Mutations in a nanobody designed against a SUKH-4 immunity protein

The starting design is a nanobody that meets its target, the SUKH-4 immunity protein of Actinocatenispora thailandica, mainly through CDR1 and CDR2. All structures and changes in binding described here come from computation, not experiment.

Target sequence: MFLANEGLPEQDLLVEYCDWQNVSSIDIGSNSFLSIGNAGDEILGIDTTTARVVAISRIDADIAYIASSVITFAALLEAFTRRYPFLPDKSGPDGFVHAADEFKSELQRIDASALSEDPGFWNDLLMDISIGDYCE

Starting nanobody, numbered sequentially along the chain: EVQLQASGGGLVQAGGSLRLSCAASRSTFSVNLTGWYRQAPGKQRELVASIVLPVLTYYPDSVKGRFAISRDNAENTVYLQMNSLKPEDTAVYYCNTINEDGEEFWGQGTQVTVSS

The two are predicted to dock like this:
């Protein structure tokens, strides 16, 4: 299933996909990845031996876990898209923390490993949500 | 619980072709990834093809353009088409699959021998 070709929303805020005809590979140490787009300033990749979805730093090639599979990744992005913009449900700064906590619970239900890295892709996003950075 | 069986190996002259099959015991190529690996005597097992979803495929440079992986969901089978075979492709070939939980399943190997 191709995310862009299946009528799934494009994720302009978190990810940008390349055309699938332009998918390339990159090697980091003994591991190889399919480069399928960008996650912010990082490369959005798929590990060719585990099928994990990762973000790869363009600066130091550090690898951040995103999802256990492409299908799981699509579900995590759908959860973000459904909730954006993340608005407080009550006055004051605790409202953004509650919005982040609700999203955190859904992420864990979709992919128990999504929050395994801290700092990490989803944990950093949750921090940004909790301080109001995704309320627009 | 998935049993994989690789088949289709044999002896072939250099420049020839073979098609390997990896059959699953049940309809559970439900599936993050299916991969083909090979191992020559005294060497480490190496990846020669992966397929993630129907169109995301990977090949190392040593086989790119010569090998093609494909999947038939109706038959619960993944294929490796090997063309323009060289003596250095001689190895035992294995397939694996990785499910959505990250569990890895390996098949028994099939011998490919390419004579010069």
């Amino acid at each position: 299933m191709f995310l862009a070709n299946e009528g799934l929303p494009e994720q302009d805020l978190l990810v940008e996909y390349c055309d699938w005809q332009n998918v390339s590979s990159i090697d980091i140490g003994s591991n190889s990845f399919l480069s399928i787009g960008n996650a912010g300033d990082e490369i959005l990749g798929i590990d060719t031996t585990t099928a994990r979805v990762v973000a790869i730093s363009r600066i130091d090639a550090d690898i951040a876990y995103i999802a256990s599979s492409v299908i799981t990744f699509a579900a995590l992005l759908e959860a973000f898209t459904r909730r954006y913009p993340f608005l407080p449900d009550k006055s004051g700064p605790d409202g953004f923390v509650h919005a982040a906590d609700e999203f955190k619970s859904e992420l864990q239900r979709i992919d128990a490993s999504a929050l395994s890295e801290d700092p990490g892709f989803w944990n950093d996003l949750l921090m940004d949500i909790s301080i109001g950075d995704y309320c627009e | 619980e998935v049993q994989l069986q690789a088949s289709g190996g044999g002896l072939v002259q250099a420049g020839g072709s073979l098609r390997l099959s990896c059959a699953a015991s049940r309809s559970t190529f439900s599936v993050n990834l299916t991969g083909w690996y090979r191992q020559a005597p005294g060497k480490q097992r190496e990846l020669v093809a992966s397929i993630v979803l129907p169109v995301l495929t990977y090949y190392p440079d040593s086989v790119k353009g010569r090998f093609a992986i494909s999947r038939d969901n109706a038959e619960n089978t993944v294929y490796l088409q090997m063309n323009s075979l060289k003596p250095e492709d001689t190895a035992v070939y294995y397939c694996n699959t990785i499910n959505e939980d990250g569990e890895e399943f390996w098949g028994q190997g099939t011998q490919v021998t390419v004579s010069s």

CDR1 lies against the target's T48–A51 segment and S69. CDR2 reaches target W20, V23, T48, V70 and the strand residues S25, S32 and L34. Framework L47 touches target T48, and I98 in CDR3 touches target T50. All mutations are in the nanobody, and each round is compared with the parent, the best design up to that point.

Round 1 combines N32D in CDR1 with V55R in CDR2. In the parent, N32 hydrogen-bonds to target S69 and V55 rests on target W20. The pair is computed to be strongly unfavorable. No reliable binding mode emerges, so the effects of the two new charges cannot be separated.

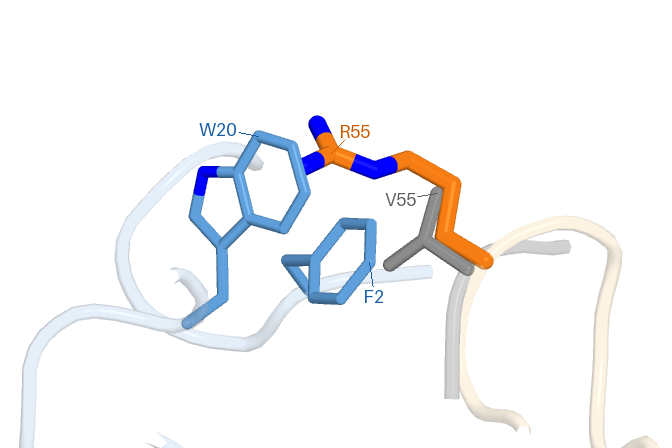
V55R overlaid on the earlier pose near target F2 and W20, with the old side chain gray, the new one orange and target residues blue. These views use one predicted model apiece and draw its polar contacts as dashes; only those that persist from model to model count as bonds in the text.

Round 2 tests S50R in CDR2, where the serine hydrogen-bonds to the backbone of target T48. Predicted affinity decreases sharply. The complex cannot be modelled with confidence, perhaps because arginine is too large to sit so close to the target's main chain.

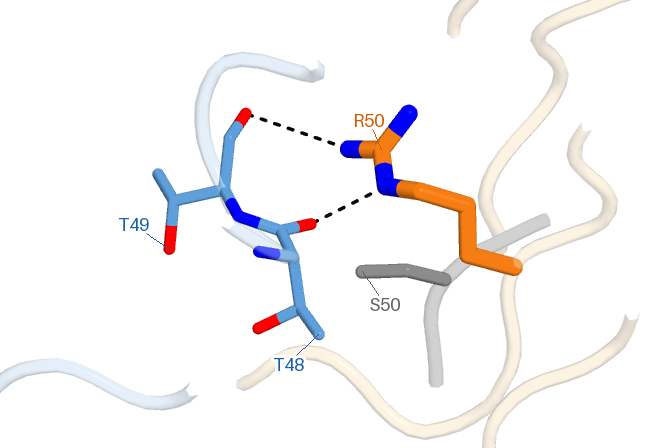
S50R beside target T48 and T49.

Round 3 makes P54K and V55S in CDR2. P54 has no lasting contact, while V55 touches target W20. The variant comes out ahead in the prediction and becomes the parent. K54 hydrogen-bonds to the backbone of target N5 and, through its own backbone, to target E6, which also bonds with S55. Replacing proline frees a backbone NH, and two polar residues plausibly suit this acidic end of a target helix, though neither is tested alone.

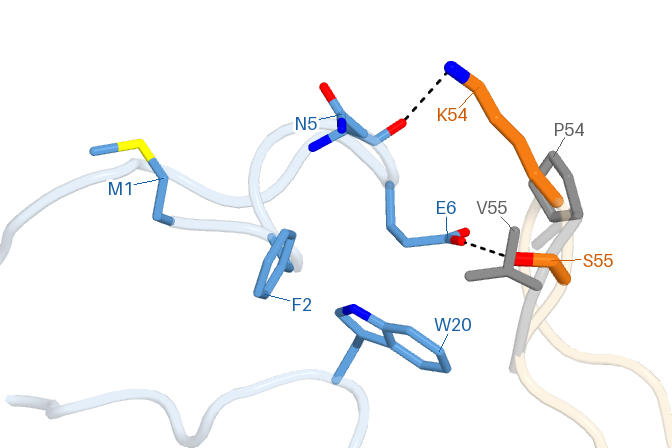
P54K and V55S with target F2, N5, E6 and W20.

Round 4 pairs S55F with I98E, replacing the serine bonded to target E6 and the isoleucine lying on target T50. The prediction puts this variant far behind, with no dependable pose. Losing a hydroxyl or placing a charge at a nonpolar contact could each be responsible.

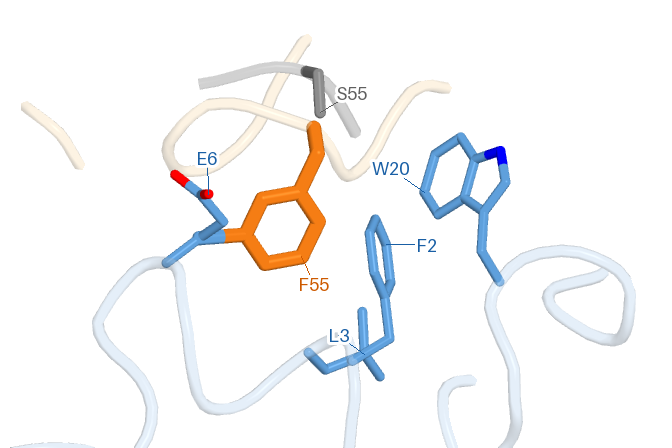
S55F near target F2, L3, E6 and W20.

In round 5, K54S replaces the lysine bonded to target N5 and E6. Predicted affinity falls steeply. Serine only grazes E6, and nanobody L47 loses its contact with target T48. The lysine's reach, and perhaps its positive charge, appear to matter beyond simply not being proline.

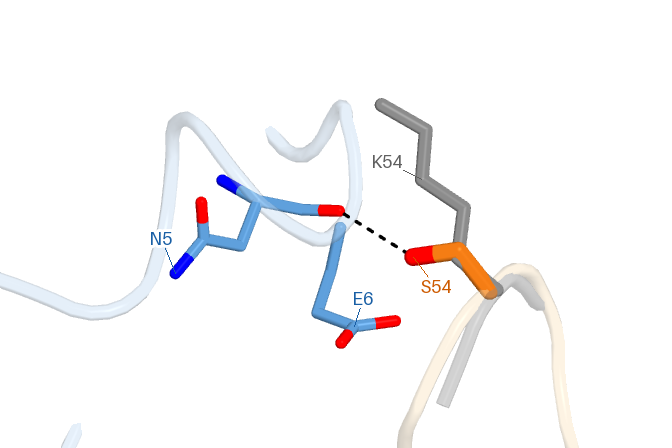
K54S beside target N5 and E6.

Round 6 introduces N32E. In the current parent, the asparagine only brushes target A51, S69, V70 and I71. The mutation is computed to be favorable and is carried forward. E32 hydrogen-bonds to S69 and to the backbone of V70 and I71, while nanobody K54 settles against target E6 and the L47 contact is lost. V70 and I71 begin a helix, so the longer, acidic side chain probably reaches exposed backbone NH groups there.

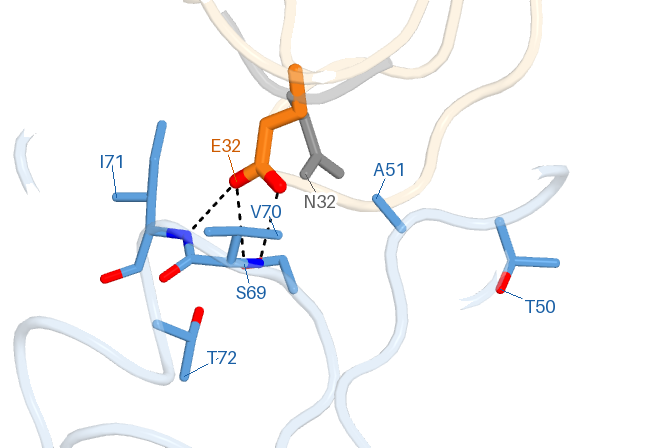
N32E with target A51, S69, V70 and I71.

Round 7 combines E32N with T57Q in CDR2. E32 holds the target's S69–I71 stretch, whereas T57 makes slight contact with target L34. Predicted affinity drops by a wide margin. N32 retains only its packing and hydrogen bond with I71, and Q57 remains as marginal as threonine. Given round 6, losing the glutamate is the likelier cause.

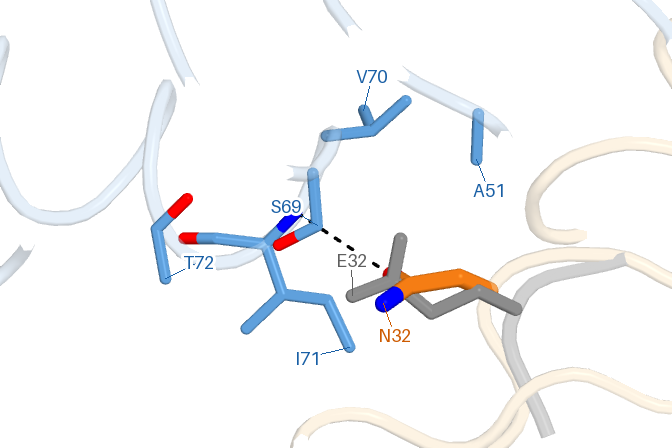
E32N beside target S69, V70 and I71.

Round 8 makes S50R together with L53V. S50 bonds to the target T48 backbone, and L53 lies against target E6 and V70. The combination is computed to be highly unfavorable and yields no trustworthy pose. S50R did the same alone, so little can be learned about the valine.

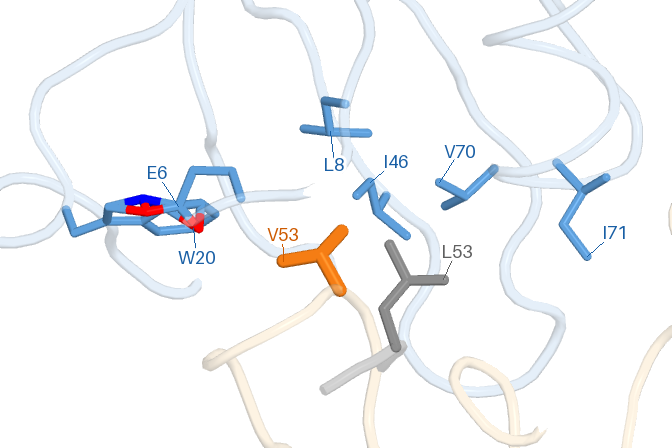
L53V among target E6, I46, V70 and I71.

Round 9 tests Y58F in CDR2. The tyrosine covers target S25, S32, L34 and T48 and hydrogen-bonds to target S32. Predicted affinity is essentially unchanged, and the parent stays. Phenylalanine keeps the same packing without the hydrogen bond, suggesting that the ring matters more than the hydroxyl.

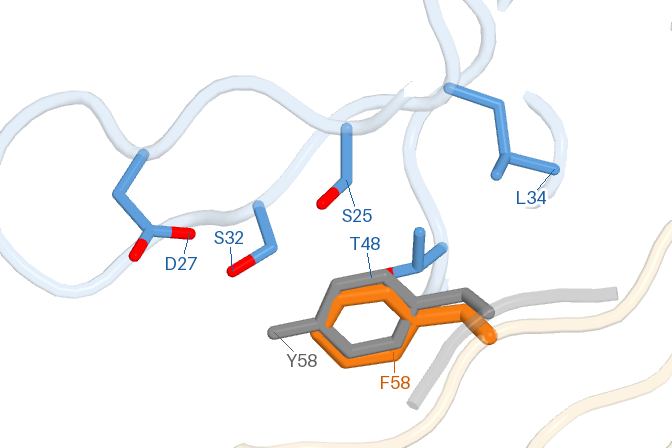
Y58F with target S25, S32, L34 and T48.

Round 10 pairs L33H in CDR1 with S50T. L33 sits against target T48, T49 and A51, and S50 bonds to the T48 backbone. This variant comes out far behind in the prediction, and its placement is uncertain. A polar ring may fit the leucine's site poorly, or threonine's extra methyl may crowd the target.

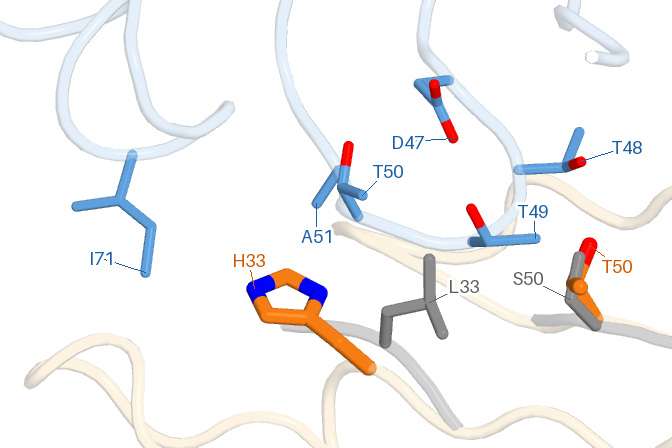
L33H and S50T overlaid on the earlier pose, near target T48, T49, T50 and A51.

In round 11, L56Y replaces a CDR2 leucine that by now rests on target F2 and L3. Predicted affinity decreases. The tyrosine lies instead against target E6, W20, V23, I36 and I46. Its broader contact does not explain the loss, although leaving the two hydrophobic helix residues may be costly.

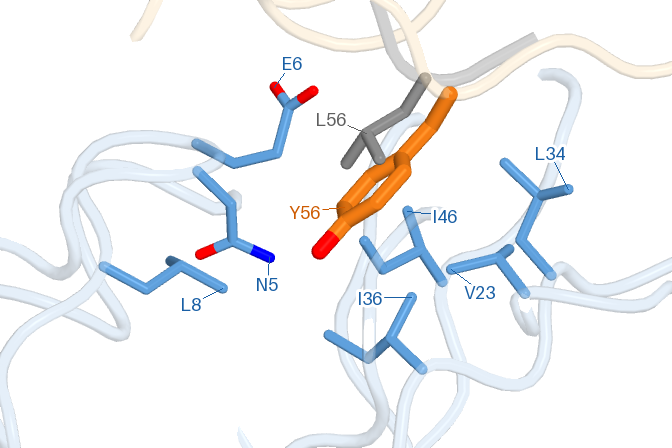
L56Y among target E6, V23, I36 and I46.

Round 12 combines L33H with K54N, altering the leucine on target T48, T49 and A51 and the lysine on target N5 and E6. The result is computed to be very unfavorable, with no credible pose. Both positions have been changed in earlier large losses, and either could account for this one.

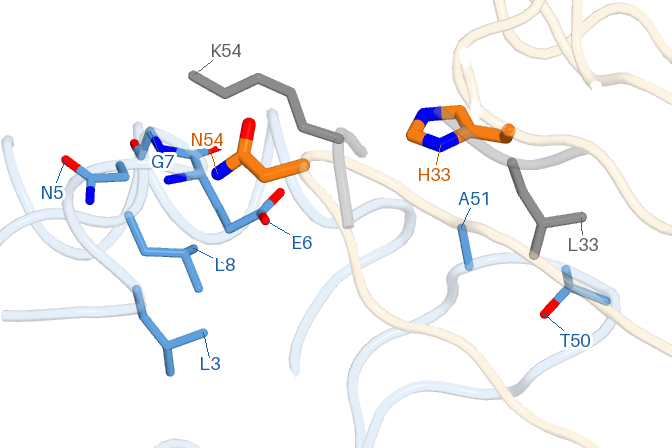
L33H and K54N overlaid on the earlier pose, near target N5, E6, T50 and A51.

Round 13 tests S50L at the serine bonded to the target T48 backbone. Predicted affinity is greatly reduced. Leucine scarcely meets target L34 and T48, and the nanobody shifts. It gains some packing elsewhere, but L33 leaves target T49, L53 leaves target E6, and K54 loses its bond to target N5. Added bulk and the missing hydroxyl could both contribute.

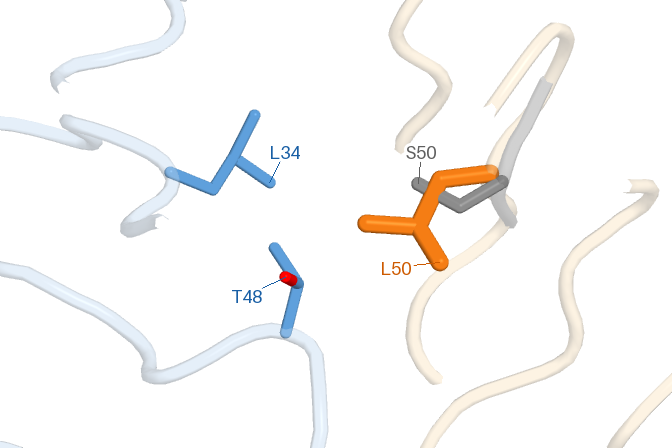
S50L near target L34 and T48, with the old nanobody overlaid on the new pose.

Round 14 makes S50A at the same hydrogen-bonding serine. The variant falls far behind in the prediction. Alanine only skims target L34. Despite new packing by nanobody V52 and Y58, L33 loses target T49 and A51, and K54 again loses target N5. Since alanine is smaller than serine, crowding cannot be the whole story, and the bond to T48 probably helps position the nanobody.

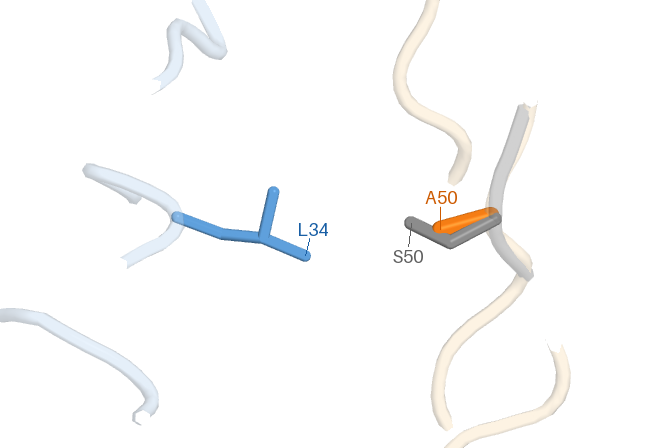
S50A near target L34, with the old nanobody overlaid on the new pose.

Round 15 combines T34A in CDR1 with V52I in CDR2. T34 makes no consistent target contact, and V52 touches target I46. Predicted affinity increases, and this variant becomes the parent. I52 stays on I46, while A34 remains out of contact. Nanobody E32 gains target A51, and L33 trades target T48 for T50. Isoleucine may fill the hydrophobic contact better, or alanine may let CDR1 settle differently.

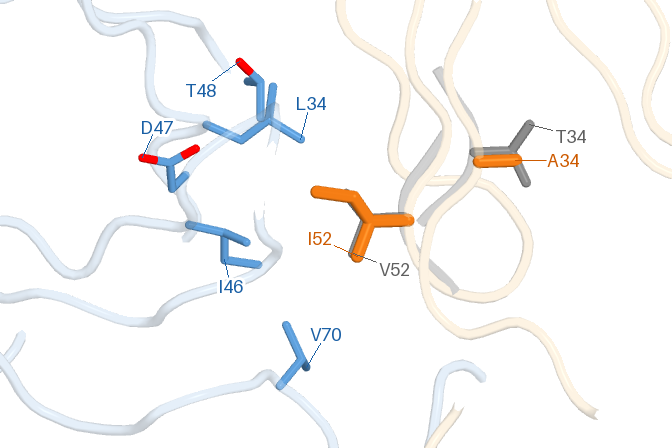
V52I and T34A with target L34, I46, T48 and V70.

Round 16 makes T57P and Y58I. T57 lightly touches target L34, while Y58 spans target S25, S32, L34 and T48. The pair is computed to be strongly unfavorable, leaving no well-defined pose. Proline may distort the CDR2 backbone, and isoleucine lacks a flat ring to lay across the target's strands.

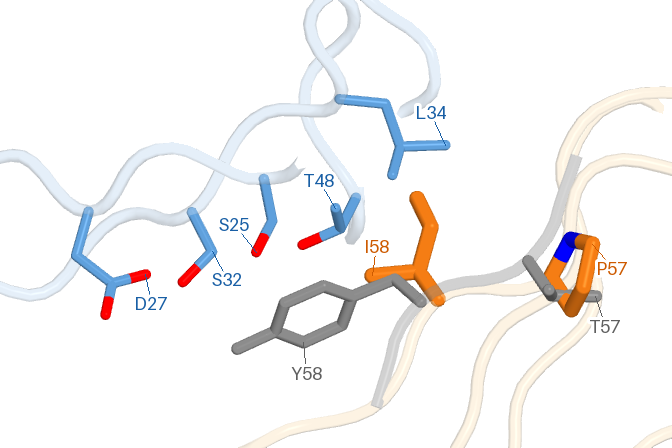
Y58I and T57P overlaid on the earlier pose, near target S25, S32, L34 and T48.

Round 17 pairs Y58F with N99D in CDR3. Y58 has the same contacts, including its bond to target S32, and N99 has no persistent partner. The variant comes out about level in the prediction, so the parent is kept. F58 preserves the packing and D99 stays out of contact, again suggesting that the hydroxyl is dispensable.

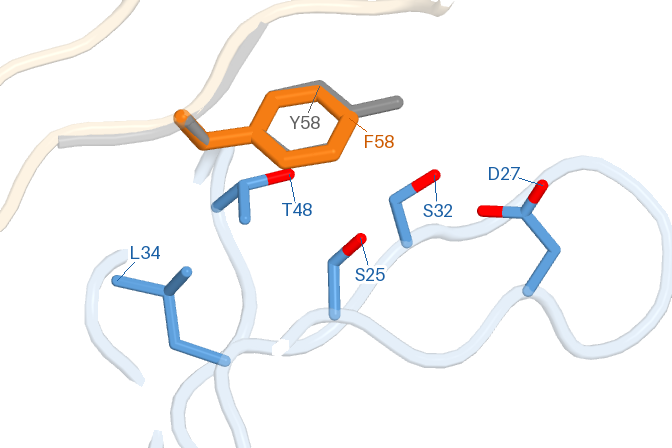
Y58F beside target S25, S32, L34 and T48.

The best design overall is the round 15 variant, carrying N32E, T34A, V52I, P54K and V55S. Its interface is modelled with confidence, and its predicted affinity is far above that of the starting design.

Final nanobody: EVQLQASGGGLVQAGGSLRLSCAASRSTFSVELAGWYRQAPGKQRELVASIILKSLTYYPDSVKGRFAISRDNAENTVYLQMNSLKPEDTAVYYCNTINEDGEEFWGQGTQVTVSS

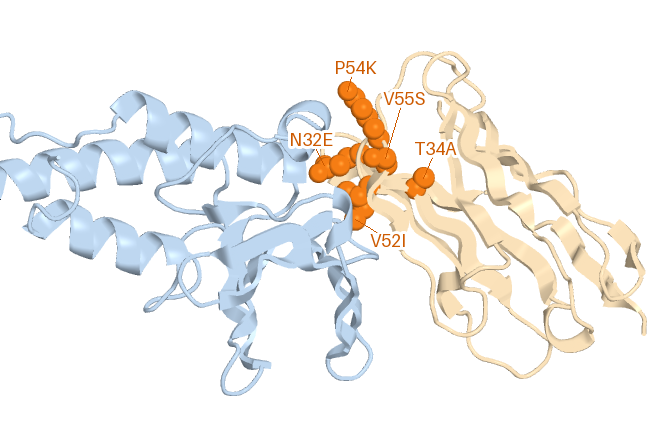
The final complex, with the target pale blue, the nanobody pale orange and side chains that differ from the start as orange spheres.

Against this target, the predictions favor three polar anchors on the nanobody: glutamate at 32 for the backbone of target V70 and I71, serine at 50 for the backbone of target T48, and lysine at 54 with serine at 55 for target N5 and E6. Around these, the favored design places aliphatic side chains, with L33 on target T49–A51, I52 on I46, L53 on E6 and V70, L56 on F2 and L3, and I98 on T50. Position 58 appears to need an aromatic ring over target S25, S32, L34 and T48, either tyrosine or phenylalanine. The predictions disfavor every replacement tried for S50, shortening K54, and tyrosine at 56. Histidine at 33, phenylalanine at 55, proline at 57, isoleucine at 58 and glutamate at 98 also warrant caution, although each appears only alongside another mutation.